Target, the focal adhesion kinase targeting (FAT) domain of a protein from Euteleostomi: MLWDDIPEPEFPKKPQNPSQIEGTQKLLNKDLANLISKMRLAQQNSGTSLSSEFQRQMLTASHALAVDAKNLLDAVDQAKLQANLAKPCSE

Starting antibody Fv, with heavy chain (HC) and light chain (LC) each numbered sequentially: VH: QVQLVQSGAELKKPGASVKLSCKASGYSFTDSTISWVKQATGQGLEWIGEIILLLDLTYYNEKFKGRATLTADKSTSTAYMELRSLRSEDSAVYFCARQDHLTDSAIWGTGTTVTVSS VL: DIQMTQSPSSLSASVGDRVTITCKASDHIRNRLAWYQQKPGQAPRLLISGASTLQTGVPSRFSGSGTGKDYTLTISSLQPEDFATYYCQQQAYDPYTFGGGTKVEIK

The predicted pose of the binder on its target:
């Protein structure tokens, strides 16, 4: 059932997800830049009255990165599944 | 307050190059992503590319790759876009936009009109 | 490239009306969608990021919703200053494409 719902174009081409993997990697770079900036802000203010606010901002940035990392893993899993459906022998 | 001041209007002939500037005021320039967007007269918006200043990573819309070059001078808080081999289709207003990683805000510049005519 | 189909291309409405503008992406964009307002002769202004996050200084009559491929900007009670063109932009996969715009005219 699940296998039959996925149109399988050609084995050497897995075009359904290549932009999603590459796109998610680029989003991870943006998330990383944001997290680094928030980490530096939190470090600079660790002894100030703003410490808890900047820690909260850092946690929000970490969450965005984690979501995009999970989306990357899901995209890789989909590409791996499609490659296995097209694979004639074990690899 | 953070502002993006863009360079003045440009009149160019086909085949020439133009280098547009986008000067950020305020602080934390390196904690931002600067993107560039084209808007031809009476047309919609088209993303050209971006530079993630903290990581020195630059991404381009494939349509402009090879003709556009995005750079920045961190000492002057200024981003630049050079567009080479100009065509009449490049006549447009070009905006820079700054996504500030510290405040999670986005500010757009005033725009620069580029006119390419023979 | 992700195609962003924005509708309607224009609309006329009265002050006080509820206005709905939609954007449909050609592929899932995981809520990585921004809404902009642009008045003639001005730069775009960010209204909503992440499909539903209202930006500071934007009136609460603006809201965004949607997931997957289908996203909506709603103006709950149209005001005279809302005369503008509205654009969506997907920010999930470069090139970060814009919708074609919706011109909102006040009757």
């Amino acid at each position: 059932m699940l296998w039959d719902d996925i149109p399988e174009p050609e084995f050497p081409k897995k075009p359904q997800n290549p932009s999603q993997i590459e796109g998610t990697q680029k989003l991870l770079n943006k998330d990383l830049a944001n997290l680094i900036s928030k980490m530096r802000l939190a470090q600079q203010n660790s002894g100030t009255s703003l410490s808890s606010e900047f820690q909260r901002q850092m946690l929000t940035a970490s969450h965005a990165l984690a979501v995009d990392a999970k989306n990357l893993l899901d995209a890789v899993d989909q590409a791996k599944l499609q490659a296995n459906l097209a694979k004639p022998c074990s690899e | 307050q953070v502002q993006l001041v863009q360079s003045g209007a440009e009149l160019k002939k086909p085949g020439a190059s133009v280098k547009l500037s986008c000067k950020a005021s305020g602080y934390s320039f390196t904690d931002s992503t600067i993107s560039w967007v084209k808007q031809a007269t009476g047309q919609g918006l088209e993303w050209i590319g971006e530079i993630i200043l903290l990581l020195d990573l630059t991404y381009y819309n494939e349509k402009f790759k090879g003709r556009a070059t995005l750079t920045a001078d961190k000492s002057t808080s200024t981003a630049y876009m050079e567009l080479r081999s100009l065509r009449s289709e490049d006549s447009a207003v070009y905006f820079c936009a700054r996504q500030d990683h510290l405040t999670d805000s986005a500010i757009w510049g005033t725009g620069t009109t580029v006119t390419v005519s023979s | 490239d992700i195609q962003m189909t924005q509708s309607p291309s224009s609309l006329s409405a009265s002050v006080g009306d509820r206005v709905t503008i939609t954007c449909k992406a050609s592929d899932h964009i995981r809520n990585r969608l921004a809404w902009y307002q642009q008045k003639p002769g001005q730069a775009p202004r960010l209204l909503i990021s992440g499909a539903s996050t209202l930006q500071t200084g934007v009136p609460s009559r603006f809201s965004g919703s949607g997931t997957g491929k289908d996203y909506t900007l709603t103006i709950s009670s149209l005001q005279p200053e809302d005369f503008a063109t509205y654009y969506c932009q997907q920010q999930a996969y470069d090139p970060y494409t814009f919708g074609g715009g919706t011109k909102v005219e006040i009757k």

All structures and binding effects described here were computed, and none has been tested by experiment.

## Mutant 1

HC H101->N and LC D94->Q were together predicted to be advantageous. The smaller asparagine kept the histidine's contact with target N34 and a backbone hydrogen bond to target K38, while trading target A33 for S37. LC Q94 stayed against target K26, with a hydrogen bond replacing the salt bridge. Elsewhere, LC R30 lost its salt bridge to target D68. These contacts did not readily explain the gain, and neither edit was tested alone. Both were carried forward to form the parent sequence.

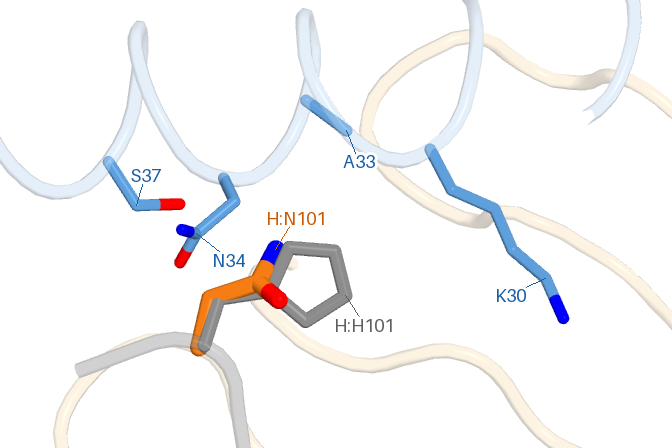
HC H101->N is shown near target K30, A33, N34 and S37, with the old side chain gray, the new one orange and target residues blue. Here and below, any dashes link polar atoms that lie close in one sampled model; the description keeps to bonds found in a majority of the models.

## Mutant 2

The single edit HC E50->A was predicted to be damaging. The glutamate had formed a salt bridge with target K30, whereas alanine made no lasting contact. HC N101 also lost its backbone hydrogen bond to target K38, although LC R30 regained target D68. Removing a lysine's partner and offering nothing in its place probably accounted for the cost. The parent sequence was retained.

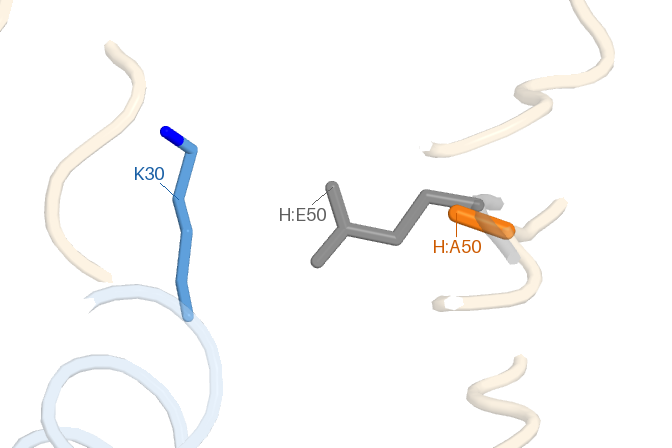
HC E50->A is shown beside target K30.

## Mutant 3

Combining HC L54->E, L55->E and Y59->G was predicted to be severely damaging, and the complex could not be modeled reliably. In the parent sequence, the two leucines had covered target N29, A33 and I36, while the tyrosine lay against target K26 and hydrogen-bonded to N29. Placing two charges on a largely nonpolar helical patch is usually costly, and glycine could replace none of the tyrosine's side-chain contacts. Either could have contributed, and all three edits were dropped.

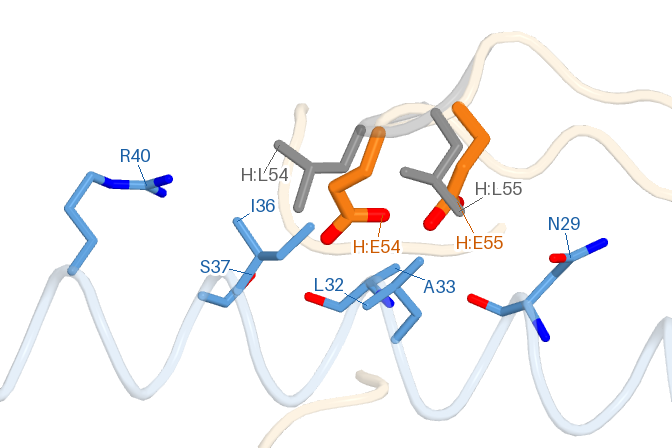
HC L54->E and L55->E are overlaid on the parent pose near target N29, L32, A33, I36, S37 and R40.

## Mutant 4

HC L54->D, LC Q91->L and LC Y96->N were jointly predicted to be highly damaging, again leaving no dependable pose. HC L54 had rested on target A33 and I36, which offer aspartate no charge partner. The LC residues had made only glancing contacts, both with target L27 and the tyrosine also with K30. An acid at HC 54 was the feature shared with mutant 3, making it a suspect, though not a proven cause. The parent sequence stood.

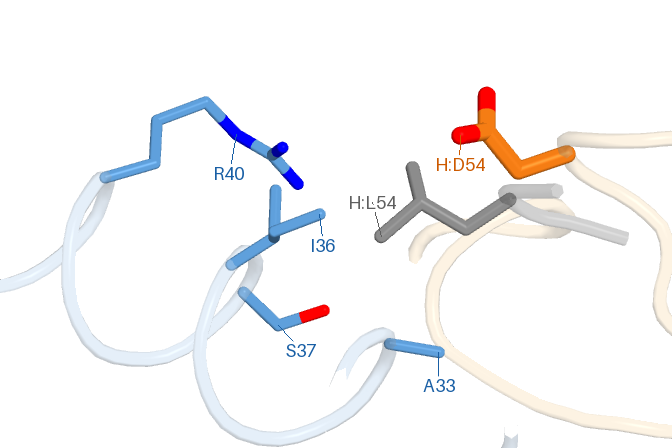
HC L54->D is superimposed on the parent pose beside target A33, I36, S37 and R40.

## Mutant 5

The pair HC I52->V and LC Q94->R was predicted to be strongly damaging, with the binding mode left uncertain. HC I52 had lain against target K30, and valine is one carbon shorter. LC Q94 had hydrogen-bonded to target K26, so arginine would have brought a positive charge close to a lysine. Repulsion was a plausible cause, but it could not be separated from lost packing. Neither edit was kept.

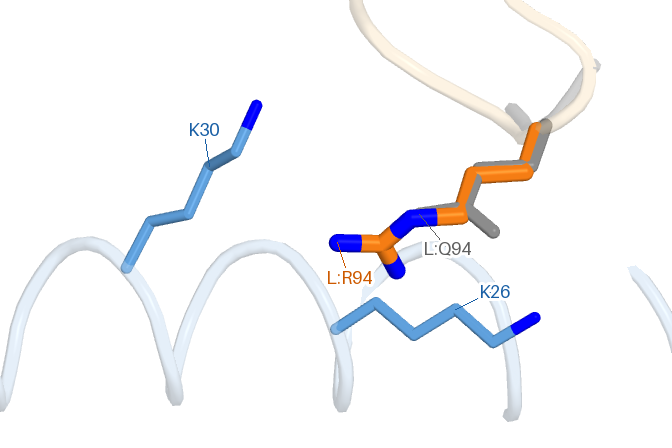
LC Q94->R is placed on the parent pose near target K26 and K30.

## Mutant 6

HC L57->F, HC N101->L and LC D27->S were predicted to be very damaging as a set, and no trustworthy complex emerged. HC L57 had contacted target N29, HC N101 had sat against target N34 and S37, and LC D27 had only brushed target Q20. Leucine may have suited the polar surroundings of HC 101 poorly, or phenylalanine may have crowded target N29. The parent sequence was unchanged.

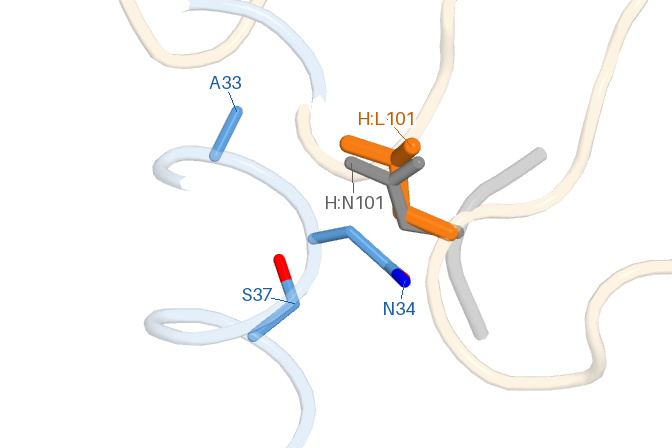
HC N101->L is shown with target A33, N34 and S37.

## Mutant 7

For HC Y59->L with LC R32->Y, the predicted effect was severely damaging, and the antibody could not be placed with any certainty. Leucine has no hydroxyl to maintain the hydrogen bond from HC 59 to target N29. LC R32 had both lain along target L27 and formed a salt bridge with target D68, and tyrosine could at best preserve the first role. Losing two polar anchors at once probably explained the result, and both edits were discarded.

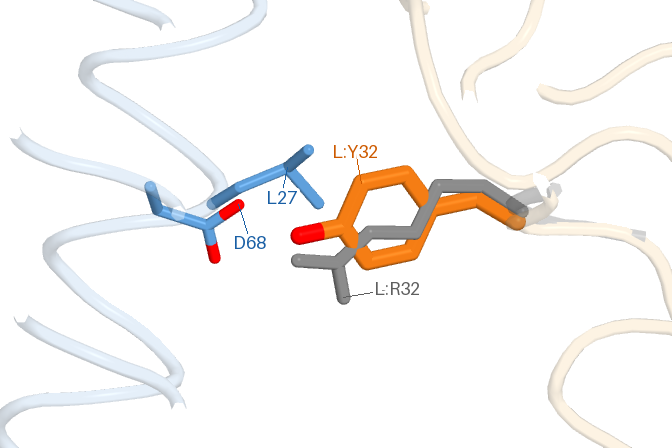
LC R32->Y is overlaid on the parent pose beside target L27 and D68.

## Mutant 8

On its own, LC A92->N was predicted to be advantageous. Both alanine and asparagine merely grazed target G23 and L27, so direct contacts did not explain the improvement. An effect on the shape of the CDR-L3 loop was one possibility. The edit joined the parent sequence.

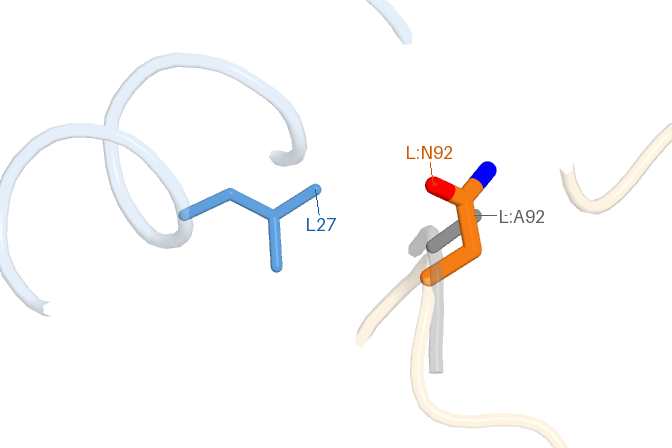
LC A92->N is shown next to target L27.

## Mutant 9

HC I52->L was predicted to be tolerated, with essentially no change in the outcome. Leucine met target N29 and K30 just as isoleucine had in the parent sequence, suggesting that this site accepted either branching pattern in a nonpolar side chain of this size. With nothing gained, isoleucine stayed.

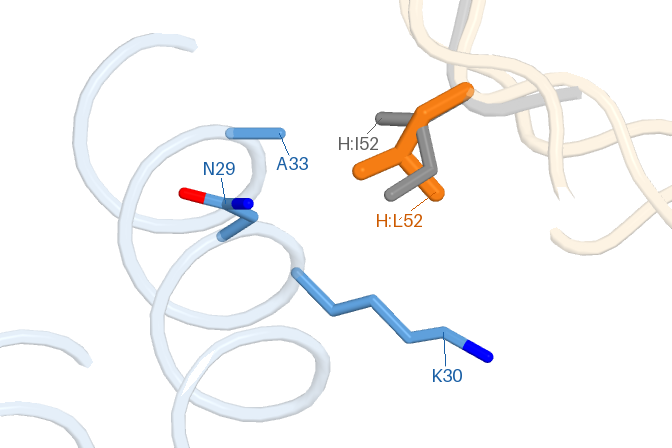
HC I52->L is shown among target N29, K30 and A33.

## Mutant 10

When HC I52->L was paired with HC L54->P, the result was predicted to be damaging. HC L52 again kept its contacts, but proline reached only target A33 and no longer I36. A new contact between HC L55 and target L32 did not compensate. Because the edit at HC 52 had been neutral alone, proline was the likely cause, through its shorter reach or its constraint on the backbone. The pair was not adopted.

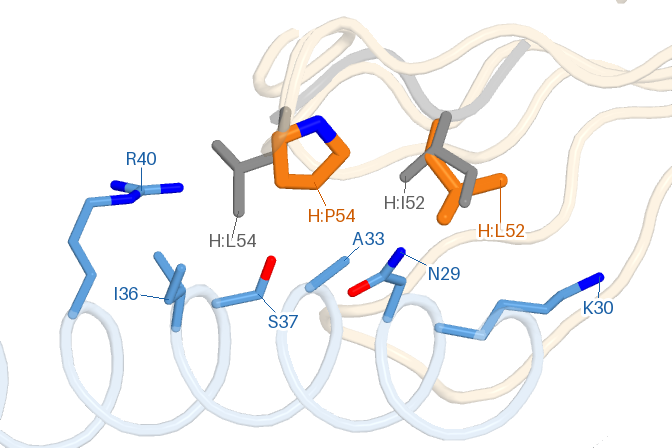
HC I52->L and L54->P are shown with target N29, K30, A33, I36, S37 and R40.

## Mutant 11

HC E50->L together with LC Y96->D was predicted to be advantageous. HC 50 gave up its salt bridge with target K30 and instead lay against target K26. At LC 96, a tyrosine that had only skimmed target L27 and K30 became an aspartate forming a salt bridge with K26. HC W47 also closed in on that lysine, HC L55 reached target L32, and HC Y59 reached target E22. In exchange, HC N101 and L102 lost backbone hydrogen bonds to target K38, and HC D31 lost some contact with target S37.

A lysine has a nonpolar stem and a charged tip, and this pair appeared to serve both parts of target K26. That could explain why losing HC E50 was affordable here but not in mutant 2. Both edits entered the parent sequence.

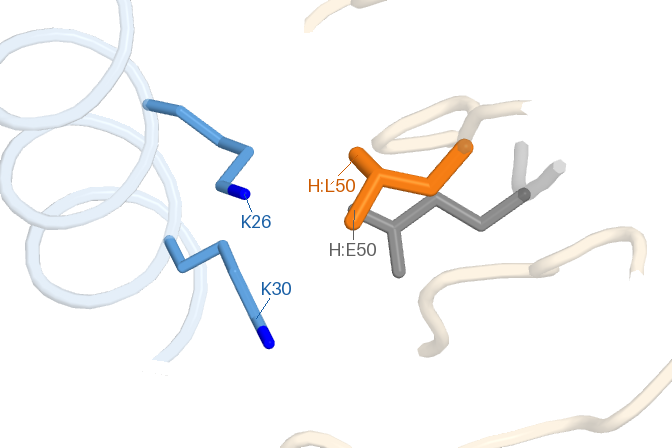
HC E50->L is shown near target K26 and K30.

## Mutant 12

Introducing HC L57->S and N101->E was predicted to be highly damaging. The short serine kept little of the leucine's contact with target N29. HC E101 still touched target N34, but traded a hydrogen bond to target S37 for a backbone one to K38, forming no salt bridge. HC D31 and Q99 lost hydrogen bonds to target S37 and K30, respectively, and HC L55 left target A33. The cost seemed to be spread along the helix, and the parent sequence was kept.

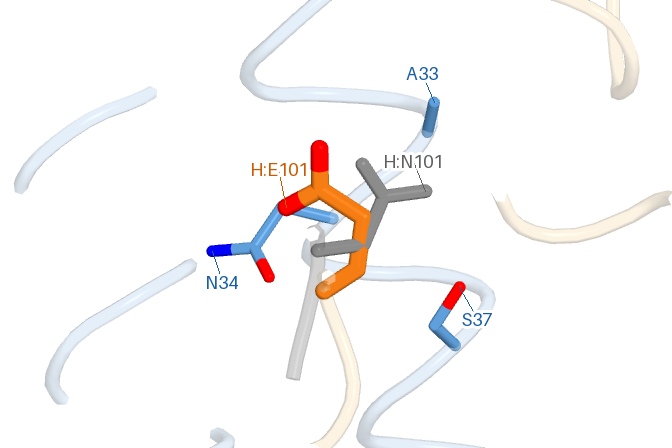
HC N101->E is shown beside target A33, N34 and S37.

## Mutant 13

HC L50->P alone was predicted to be severely damaging. Proline made no persistent contact with the target, and HC W47 lost target K26 as well, although LC Q94 moved against it. HC L55 and Y59 lost target L32 and E22, respectively. Much of the arrangement gained in mutant 11 thus came undone, perhaps because proline both shortened the side chain and distorted the backbone. Leucine remained.

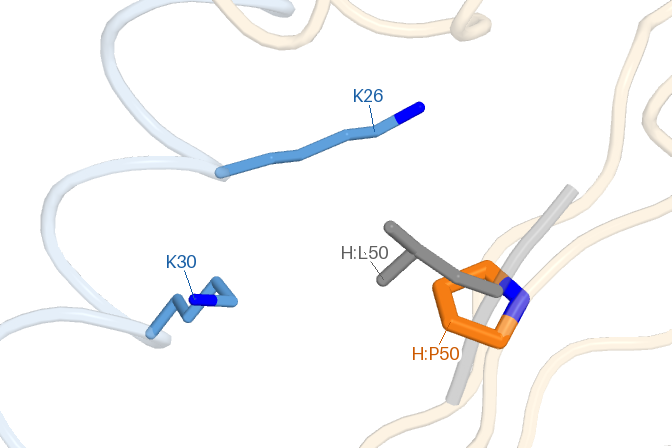
HC L50->P is shown with target K26 and K30.

## Mutant 14

The combination of HC L54->F and Y59->H was predicted to be strongly damaging. Phenylalanine held target I36 but lost A33. Histidine retained target K26 and the hydrogen bond to N29, but no longer reached E22 or Q25. The pose shifted, taking HC W47 and L50 off target K26 and breaking the hydrogen bond from HC D31 to target S37. New salt bridges from LC R30 and R32 to target D68 and D31, respectively, did not make up the difference, and neither edit was retained.

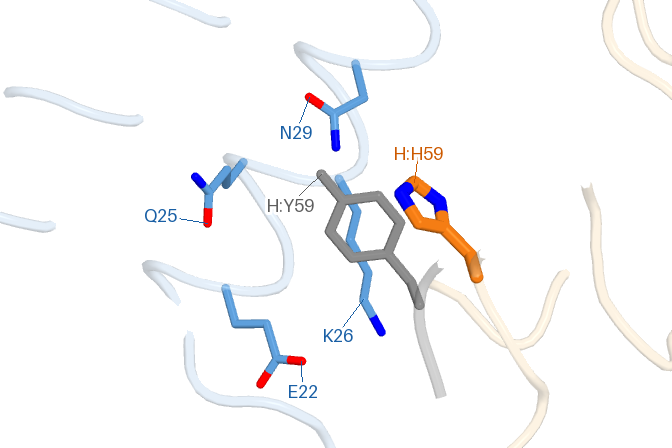
HC Y59->H is shown against target E22, Q25, K26 and N29.

## Mutant 15

HC T33->I with HC Y59->H was predicted to be very damaging. Isoleucine turned a marginal contact with target K30 into a firm one, but histidine again fell short of target E22 and Q25. Once more the pose moved, HC W47 and L50 left target K26, and HC D31 lost its hydrogen bond to target S37. The same pattern in two mutants pointed to their shared histidine, suggesting that the longer tyrosine helped position the antibody. The parent sequence stood.

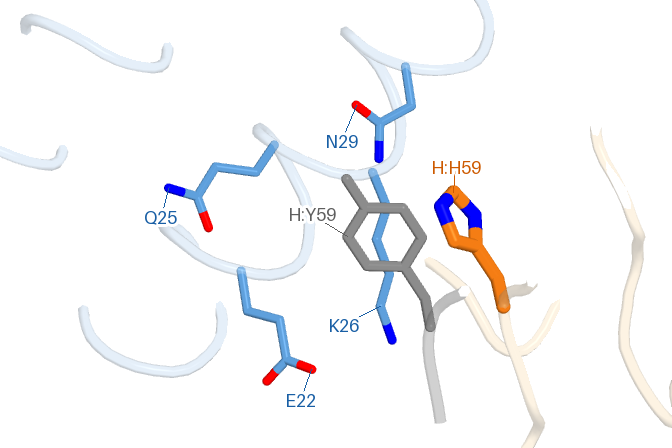
HC Y59->H is drawn in this mutant with target E22, Q25, K26 and N29.

## Mutant 16

HC D104->E and LC N92->Y were predicted to be tolerated, making no appreciable difference. The longer HC E104 formed a salt bridge with target K38, where aspartate had only brushed N34. LC Y92 hydrogen-bonded to target Q20 and contacted T24 and N71, while LC R30 gained bonds to target N71 and D74. However, HC K65 and LC Q94 both lost their bonds to target E22. Gains and losses may have canceled, showing that added contacts need not improve a design. Neither edit was carried forward.

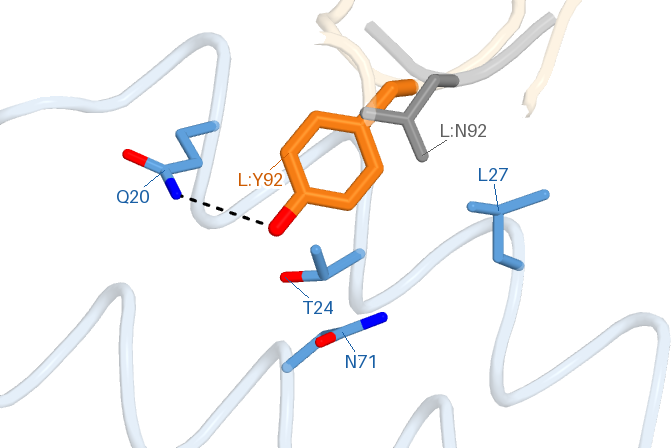
LC N92->Y is shown among target Q20, T24, L27 and N71.

## Mutant 17

HC Q99->E, HC A106->E and LC Y93->F were collectively predicted to be advantageous. HC E99 converted a hydrogen bond with target K30 into a salt bridge, restoring the acidic partner that this lysine had lost in mutant 11. LC F93 spread across target Q16, S19 and Q20, where tyrosine had contacted only Q20. HC 106 made no sustained contact before or after. HC N101 regained its backbone hydrogen bond to target K38, while HC L55 left target L32 and HC K65 lost target E22. The new salt bridge was an appealing explanation, but no edit was isolated. All three passed into the parent sequence.

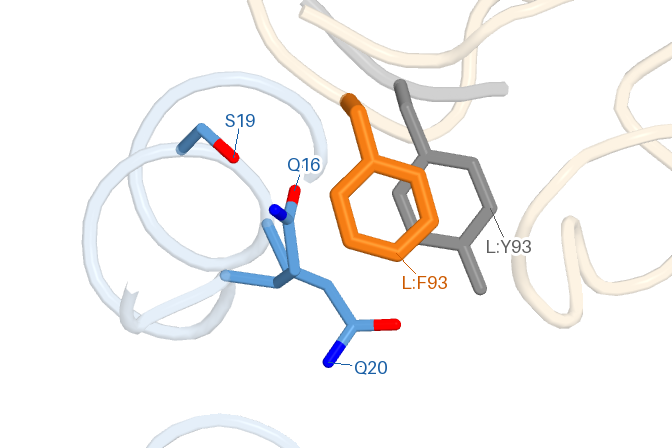
LC Y93->F is shown against target Q16, S19 and Q20.

## Mutant 18

HC L55->Y, HC Y59->M and LC F93->Y were predicted to be damaging in combination. HC Y55 added contact with target L32 and a hydrogen bond to the backbone of A33. HC M59 kept target E22 and K26 but lost the hydrogen bond to N29. LC Y93 touched the same three residues as phenylalanine had. Elsewhere, HC W47 left target K26, and LC N92 lost a hydrogen bond to target Q20. Replacing HC Y59 may again have been costly, though its share was unresolved, and the edits were dropped.

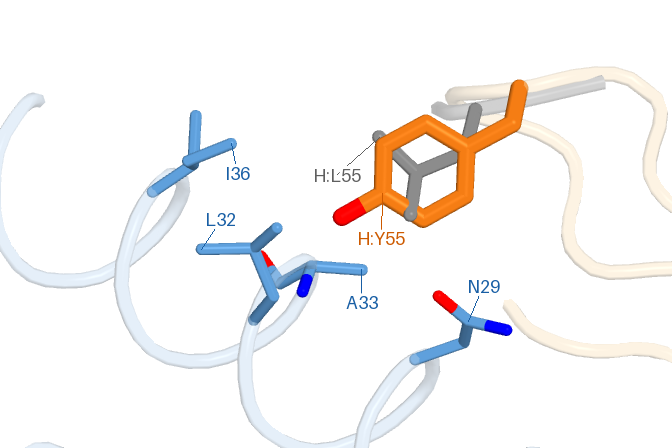
HC L55->Y is shown with target N29, L32, A33 and I36.

## What the predictions favored

Mutant 17 was the best design overall, with a confidently modeled interface and a large predicted advantage over the start. It carried HC E50->L, Q99->E, H101->N and A106->E, and LC A92->N, Y93->F, D94->Q and Y96->D.

Final sequence: VH: QVQLVQSGAELKKPGASVKLSCKASGYSFTDSTISWVKQATGQGLEWIGLIILLLDLTYYNEKFKGRATLTADKSTSTAYMELRSLRSEDSAVYFCAREDNLTDSEIWGTGTTVTVSS VL: DIQMTQSPSSLSASVGDRVTITCKASDHIRNRLAWYQQKPGQAPRLLISGASTLQTGVPSRFSGSGTGKDYTLTISSLQPEDFATYYCQQQNFQPDTFGGGTKVEIK

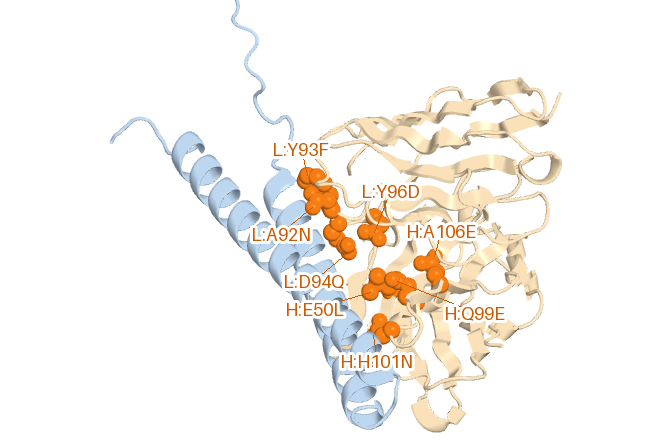
The final complex is shown with the target pale blue, the antibody pale orange and side chains that differ from the start as orange spheres.

The predictions favored a binder that followed the target helix from Q16 to R40 and matched its lysines. Target K26 was best served by HC W47, L50 and Y59 along its side chain, with LC D96 and Q94 at its tip. Acids at HC 99, 104 and 31 paired with target K30, K38 and R40, respectively, while LC R32 paired with target D68.

Around target N29, A33 and I36, the models preferred medium-sized nonpolar residues: isoleucine or leucine at HC 52 and leucines at HC 54, 55 and 57. They also favored tyrosine at HC 59 to bond with target N29, asparagine at HC 101 beside target N34 and S37, asparagine at LC 92, and an aromatic ring at LC 93 over target Q16, S19 and Q20.

The clearest things to avoid were alanine or proline at HC 50 and proline at HC 54. Acids on the leucine patch, arginine at LC 94, and any replacement of HC Y59 or LC R32 also accompanied poorer predicted binding, although these were seen only in combination with other edits.